# A nanobody against a Streptomyces peptidyl carrier protein

Exposed hydrophobic side chains mixed with polar and acidic groups pose a chemical problem: a binder must displace water from the former without stranding the latter. Here that surface belonged to a type II peptidyl carrier protein from an unclassified Streptomyces. All structures and outcomes below came from computation, not experiment.

Target sequence: MIGPLWREEPDMRGASWDARLEAIVRENCPHLDDDVSLTADDLLVDLGLDSLAMAAIVVQTEETFGFVFPDDELTAETFATMGTVWEAVSRLLATAR

Starting nanobody: QVQLVESGGGLVQTGGSLRLSCAASGRTFSVFLIGWFRQAPGKEREFVSSIRWRSGSTFYANSVKGRFTISRDNAKNTVYLQMNSLKAEDTAVYYCAAGGPFSSGYDTESDYDYWGQGTQVTVSS

Predicted starting complex, target first:
């Protein structure tokens, strides 16, 4: 019987989004305390983010994950919540191969 | 924190040309919509032209198509409006405006969040 040599890798499917995306959003929202949890359904506009902060989030996400959002993804719907942004990032990363 | 500064306005004869500039200070507007509006005395402010910075897609009011050209310079964070074949009807205060990355339209004042102070263009016979 051959035993496993290695640790089970963490199951990232349980996470709602990559920690780097959360860091990008928090960096552009200076009034959001580190102790406050973001949920997938929290509206980003309710965090006090203006158009300039949202533009910075778009650009920093592209730089961090290595892609460019198509024009039809630059919408209020795509950037409504942490969950919708992460879904778009995940989809675009899968197709950028 | 967004400041838009227009320049290049002035007095010009009918048939002449002017180039307006809109310099943005602060962050790069690589995902913004940048537009020009104008207001003649006693009239409502009207859409002239806009550009989506990222894609380079341009839009024009019918009254200026073929005469005006909007362009951008990424290195200077500046948008230009080249106005050729100017007519008396082009006399107005011209405003630069910036809209956030998610606007669904391009030709309505509500598509734009930040506005400059305006520059006067006067076209004389």
């Amino acid at each position: 019987m051959i035993g496993p040599l290695w640790r089970e890798e963490p199951d990232m499917r349980g996470a709602s989004w990559d920690a780097r995306l959360e860091a990008i959003v928090r960096e552009n929202c200076p009034h959001l305390d580190d102790d406050v949890s973001l949920t997938a359904d929290d509206l980003l506009v309710d965090l006090g983010l203006d158009s300039l902060a949202m533009a910075a989030i778009v650009v920093q996400t592209e730089e961090t994950f290595g892609f460019v959002f198509p024009d039809d993804e630059l919408t209020a719907e795509t950037f409504a919540t942490m969950g919708t942004v992460w879904e778009a990032v995940s989809r675009l990363l899968a197709t950028a191969r | 924190q967004v400041q838009l500064v227009e320049s290049g306005g002035g007095l010009v004869q009918t048939g002449g040309s002017l180039r307006l500039s809109c310099a943005a200070s602060g962050r790069t507007f690589s995902v913004f919509l940048i537009g020009w509006f104008r207001q003649a005395p006693g009239k409502e402010r009207e859409f002239v032209s806009s550009i989506r910075w990222r894609s380079g897609s341009t839009f024009y009011a019918n009254s200026v198509k073929g005469r005006f050209t909007i362009s951008r310079d990424n290195a200077k964070n500046t948008v230009y409006l080249q106005m050729n074949s100017l007519k008396a009807e082009d006399t107005a205060v011209y405003y630069c405006a910036a809209g956030g990355p998610f606007s669904s339209g391009y030709d309505t004042e509500s598509d734009y969040d930040y506005w400059g102070q305006g520059t006067q263009v006067t076209v004389s016979s």

Numbering is sequential along each chain, not by an antibody scheme. Each candidate was built from, and compared with, the best design so far, the incumbent.

## CDR1

The first substitution, R27F, replaced a nanobody arginine hydrogen-bonded to target Asn28. Predicted affinity was higher, and this candidate became the incumbent. Phe27 lay against target Leu52, suggesting that covering a leucine was worth more than the polar contact.

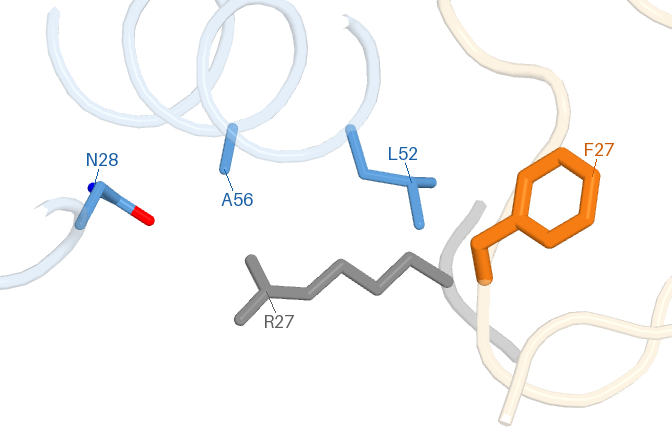
R27F near target Asn28, Leu52 and Ala56, with the old side chain gray, the new one orange and target residues blue. Here and below, any dashes link polar atoms that lie close in one sampled model; only those that persist from model to model count as bonds in the text.

## CDR2 and CDR3

The next candidate combined S30G, R54S and F102L. Nanobody Ser30 had grazed target Val59, Arg54 had formed a salt bridge with target Glu62, and Phe102 had covered a largely hydrophobic target patch of Met54, Val58, Leu74, Thr75, Ala76 and Phe79. Predicted affinity fell sharply. No reliable pose emerged, leaving the cause unresolved.

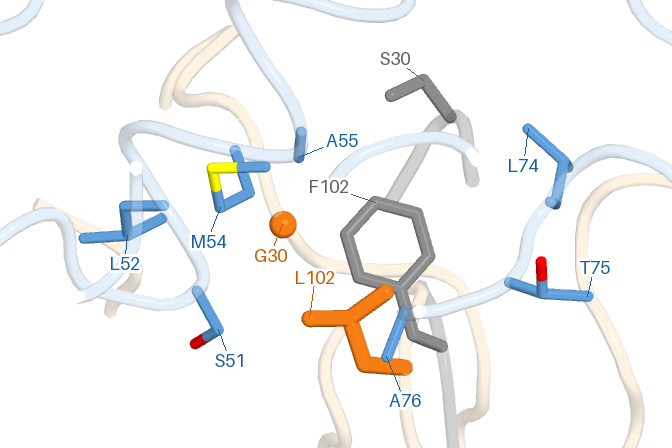
F102L and S30G, overlaid on the earlier pose, near target Met54, Ala55 and Leu74.

R54K and P101E changed the salt-bridging arginine and a proline touching target Met54 and Ala55. This pair was predicted to bind far more weakly, with no dependable pose. Lysine kept the charge but not arginine's hydrogen-bonding geometry, while glutamate brought charge to a nonpolar spot; either could have hurt.

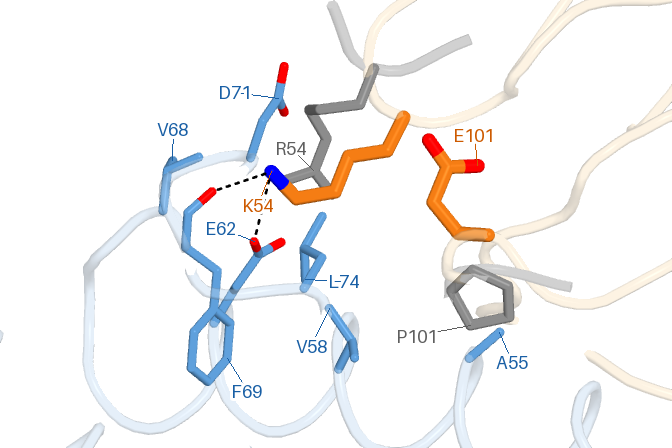
R54K and P101E with target Ala55, Val58 and Glu62.

F102L alone shrank the side chain covering the patch. Predicted affinity was essentially unchanged, and the incumbent stayed. Leu102 retained target Met54, Leu74, Thr75 and Phe79, while nanobody Arg54 gained contact with target Val68 and Ser55 hydrogen-bonded to target Asp71. An aromatic ring at 102 seemed dispensable.

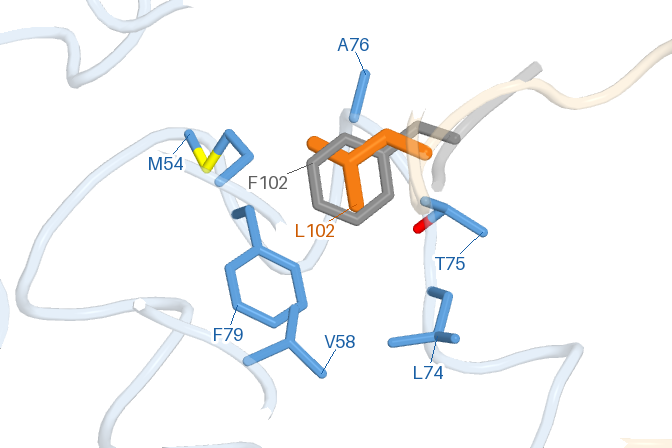
F102L beside target Met54, Leu74 and Phe79.

R54I removed the partner of target Glu62. Predicted affinity was much lower, and the binder could not be placed with confidence. This single change implicated Arg54, probably because isoleucine cannot pair with a carboxylate.

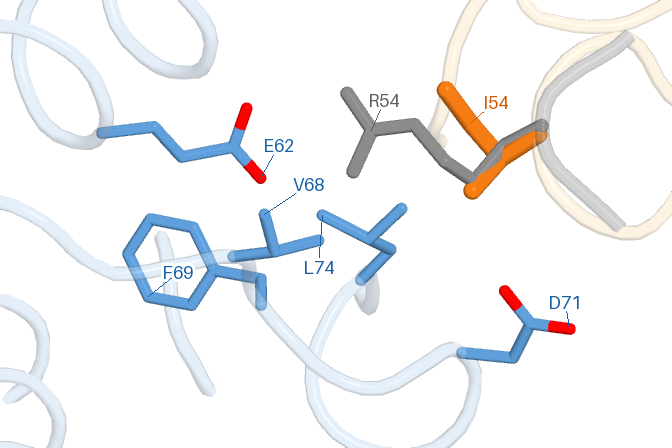
R54I, overlaid on the earlier pose, near target Glu62, Val68 and Phe69.

## Across the three loops

F27R, S104P and T108S replaced the phenylalanine on target Leu52 and CDR3 residues lacking stable contacts. The candidate was predicted to bind more weakly. None of the new residues held the target, and nanobody Pro101 lost target Met54. Uncovering Leu52 was a plausible cause, consistent with the first candidate.

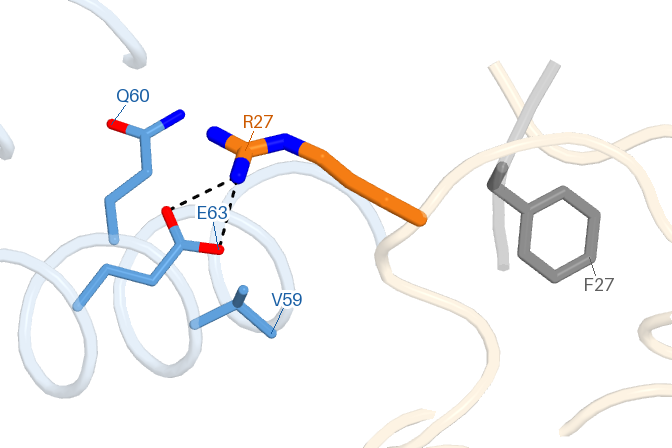
F27R, with the old binder overlaid on the new pose, near target Val59, Gln60 and Glu63.

F27I, S55L and F102Y altered the nanobody's Leu52 contact, a serine skimming target Asp71, and the ring on the patch. Predicted affinity dropped steeply, and the pose was uncertain. Tyrosine's hydroxyl may have suited the patch poorly, but the substitutions could not be separated.

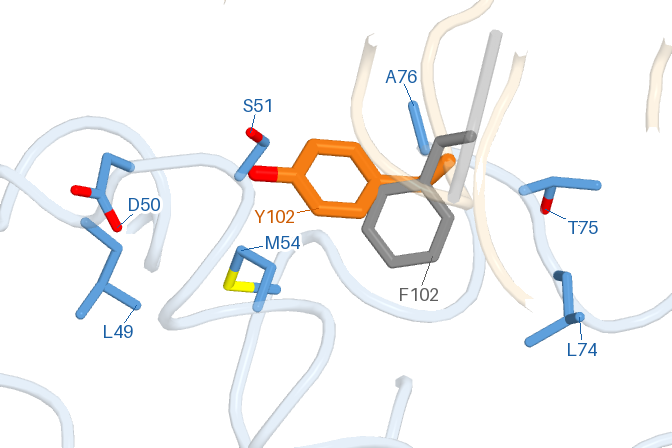
F102Y near target Met54, Leu74 and Ala76.

S55G, P101F and F102L changed that same serine, the proline against target Met54 and Ala55, and the ring on the patch. Predicted affinity was much higher, making this the incumbent. Phe101 took over target Met54, Val58, Leu74, Thr75 and Phe79, while Leu102 touched Met54 and Ala76; Gly55 made no lasting contact. Nanobody Thr28 also reached target Ala55 and Val59, and Trp53 reached target Leu74. Sharing the patch between neighbouring side chains may have seated the binder better, though no substitution could be credited alone.

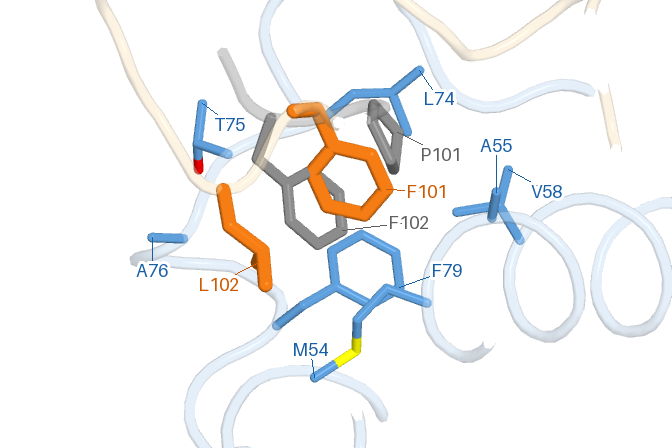
P101F and F102L with target Met54, Val58, Leu74, Ala76 and Phe79.

## CDR1 and CDR3 along the target helix

T28S removed a methyl group from the threonine touching target Ala55 and Val59. The result was predicted to bind much more weakly. Ser28 held neither residue, although nanobody Val31 gained target Val58. The methyl had probably supplied useful nonpolar contact.

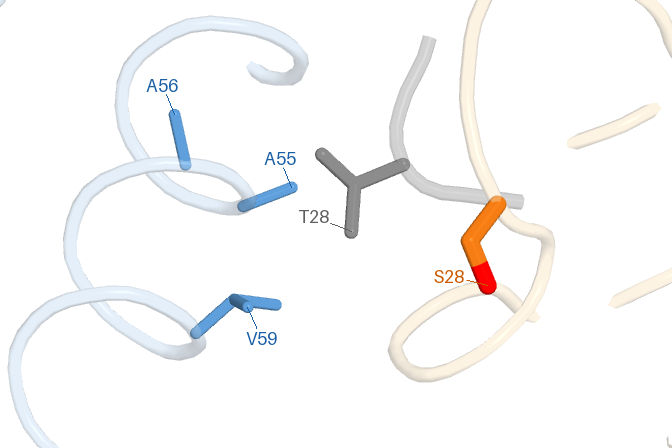
T28S beside target Ala55, Ala56 and Val59.

G100I and L102S replaced a glycine brushing target Ser51 and the leucine on target Met54 and Ala76. A large fall in predicted affinity followed. Ile100 met target Ser51 and Ala55, but Ser102 made no stable contact and nanobody Thr28 lost its hold on the helix. Lost hydrophobic cover, or displacement by isoleucine's bulk, could explain this.

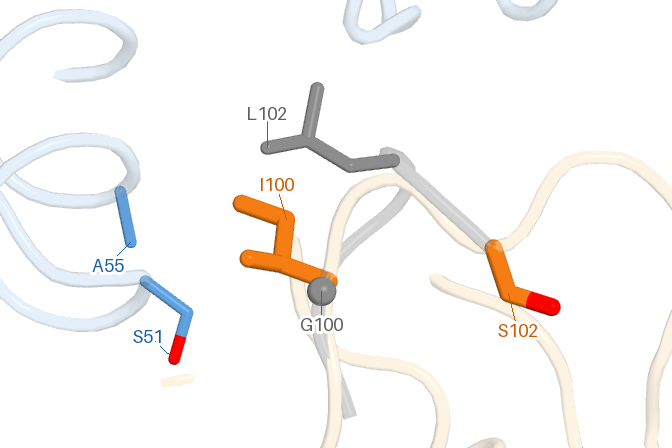
G100I and L102S, with the old binder overlaid on the new pose, near target Ser51 and Ala55.

T28Y, F32S and G100D changed the threonine on the helix, a phenylalanine touching target Ser51, Leu52 and Ala55, and the glycine near Ser51. Predicted affinity was far lower. Tyr28 spanned target Ala55, Ala56 and Val59 and hydrogen-bonded to Gln60, and nanobody Val31 gained Val59. However, Ser32 lost touch and Asp100 sat against target Ser51. Removing a ring or partly burying a charge may have outweighed the gains.

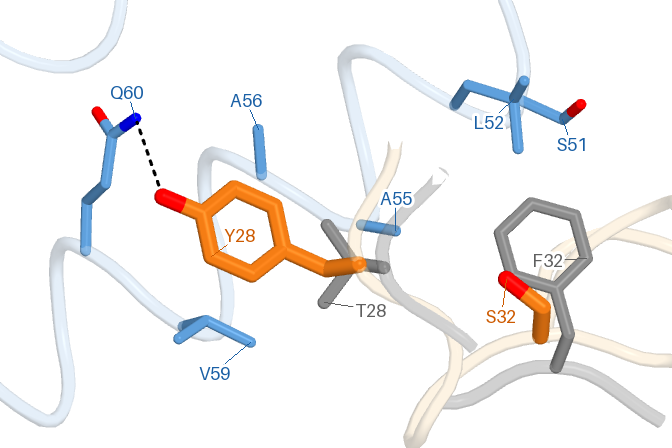
T28Y and F32S with target Ser51, Leu52, Ala55, Val59 and Gln60.

T28Y was then paired with S104P, replacing the threonine on target Ala55 and Val59 and a serine with no lasting contact. This candidate was predicted to bind more tightly and became the incumbent. Tyr28 added target Ala56, while Pro104 stayed out of contact. Broader helix coverage was a likely reason, though proline might have stiffened CDR3.

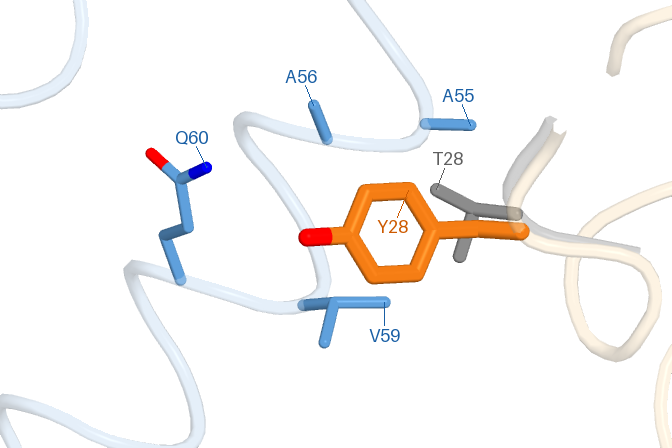
T28Y beside target Ala55, Ala56, Val59 and Gln60.

## The patch and its surroundings

R54W, F101N and D113F replaced the arginine bonded to target Glu62 and the Phe69 backbone, the ring on the patch, and an aspartate hydrogen-bonded to target Ser51. Predicted affinity was much lower, with no trustworthy pose. Each substitution changed the chemistry of an existing contact, so any could have contributed.

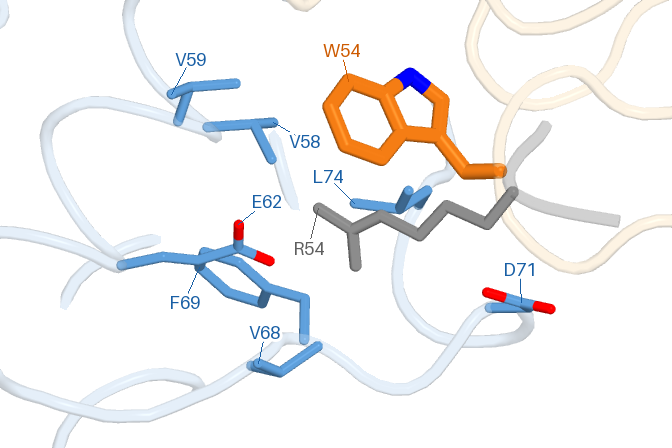
R54W, overlaid on the earlier pose, near target Glu62, Phe69 and Asp71.

L102K and Y114V changed the leucine on target Met54 and Ala76 and a tyrosine against target Leu52. The pair was predicted to bind far more weakly, and its placement was unreliable. Charge beside the patch or reduced cover of Leu52 may have been responsible.

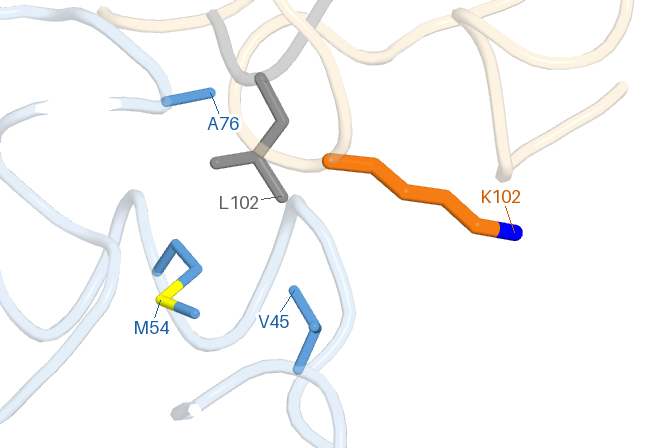
L102K near target Val45, Met54 and Ala76.

Y28L, V31A and L102Q replaced the tyrosine across the helix, a valine on target Ala55, and the leucine on the patch. Predicted affinity fell a long way. Leu28 touched target Leu52 and Ala56 instead, Ala31 kept Ala55, Gln102 kept only Met54, and nanobody Trp53 lost target Asp71. Poorer hydrophobic coverage was a plausible cause.

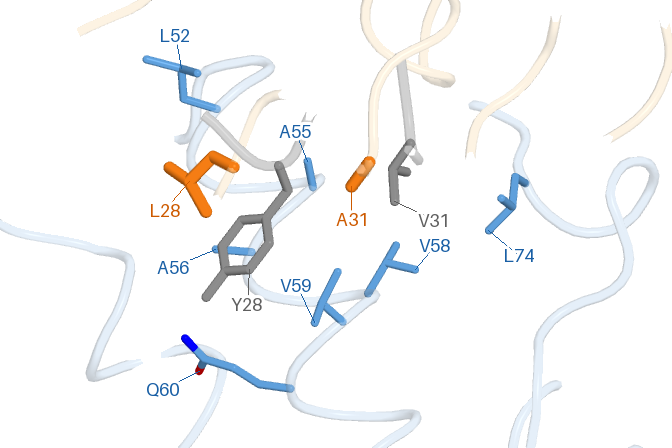
Y28L and V31A with target Leu52, Ala55, Ala56 and Val59.

F27H and Y28I replaced the rings on target Leu52 and on Ala55, Ala56 and Val59. Much weaker binding was predicted. Neither new residue made stable contact. Nanobody Val2, Phe32 and Trp53 lost target Leu52, Ser51 and Asp71 respectively, although Gly55 gained a backbone hydrogen bond to Asp71. CDR1 had probably shifted, loosening its neighbours.

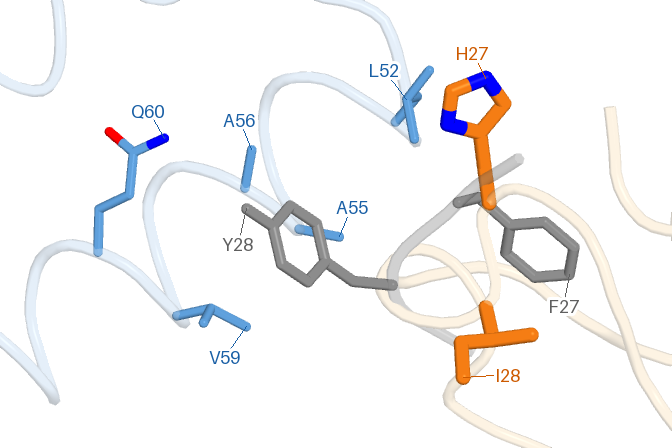
F27H and Y28I near target Leu52, Ala55 and Val59.

## The whole interface

The best design carried R27F, T28Y, S55G, P101F, F102L and S104P. Its interface was confidently modelled, and its predicted affinity was far higher than the starting nanobody's.

Final nanobody: QVQLVESGGGLVQTGGSLRLSCAASGFYFSVFLIGWFRQAPGKEREFVSSIRWRGGSTFYANSVKGRFTISRDNAKNTVYLQMNSLKAEDTAVYYCAAGGFLSPGYDTESDYDYWGQGTQVTVSS

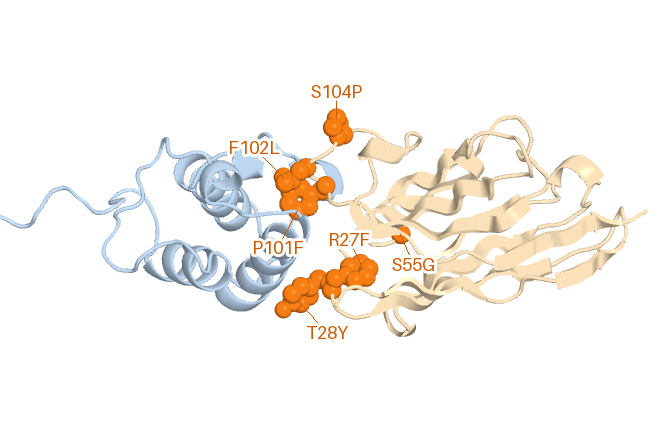
The final complex, with the target pale blue, the binder pale orange and side chains differing from the start as orange spheres.

The predictions favored broad hydrophobic cover. Nanobody Phe27, with Val2, Phe32 and Tyr114, covered target Leu52. Tyr28 spanned target Ala55, Ala56 and Val59, while aromatic Phe101 and aliphatic Leu102 shared the patch around target Met54, with Trp53 against Leu74. The polar anchors were nanobody Arg54, paired with target Glu62, and Asp113, bonded to target Ser51, though Asp113 was never tested alone.

The clearest changes to avoid were losing Arg54 and trimming position 28 to serine. With less certainty, because they came in combinations, the predictions also disfavored polar or charged residues at 101 and 102, larger residues at 100, and removing the rings at 27, 28 and 32.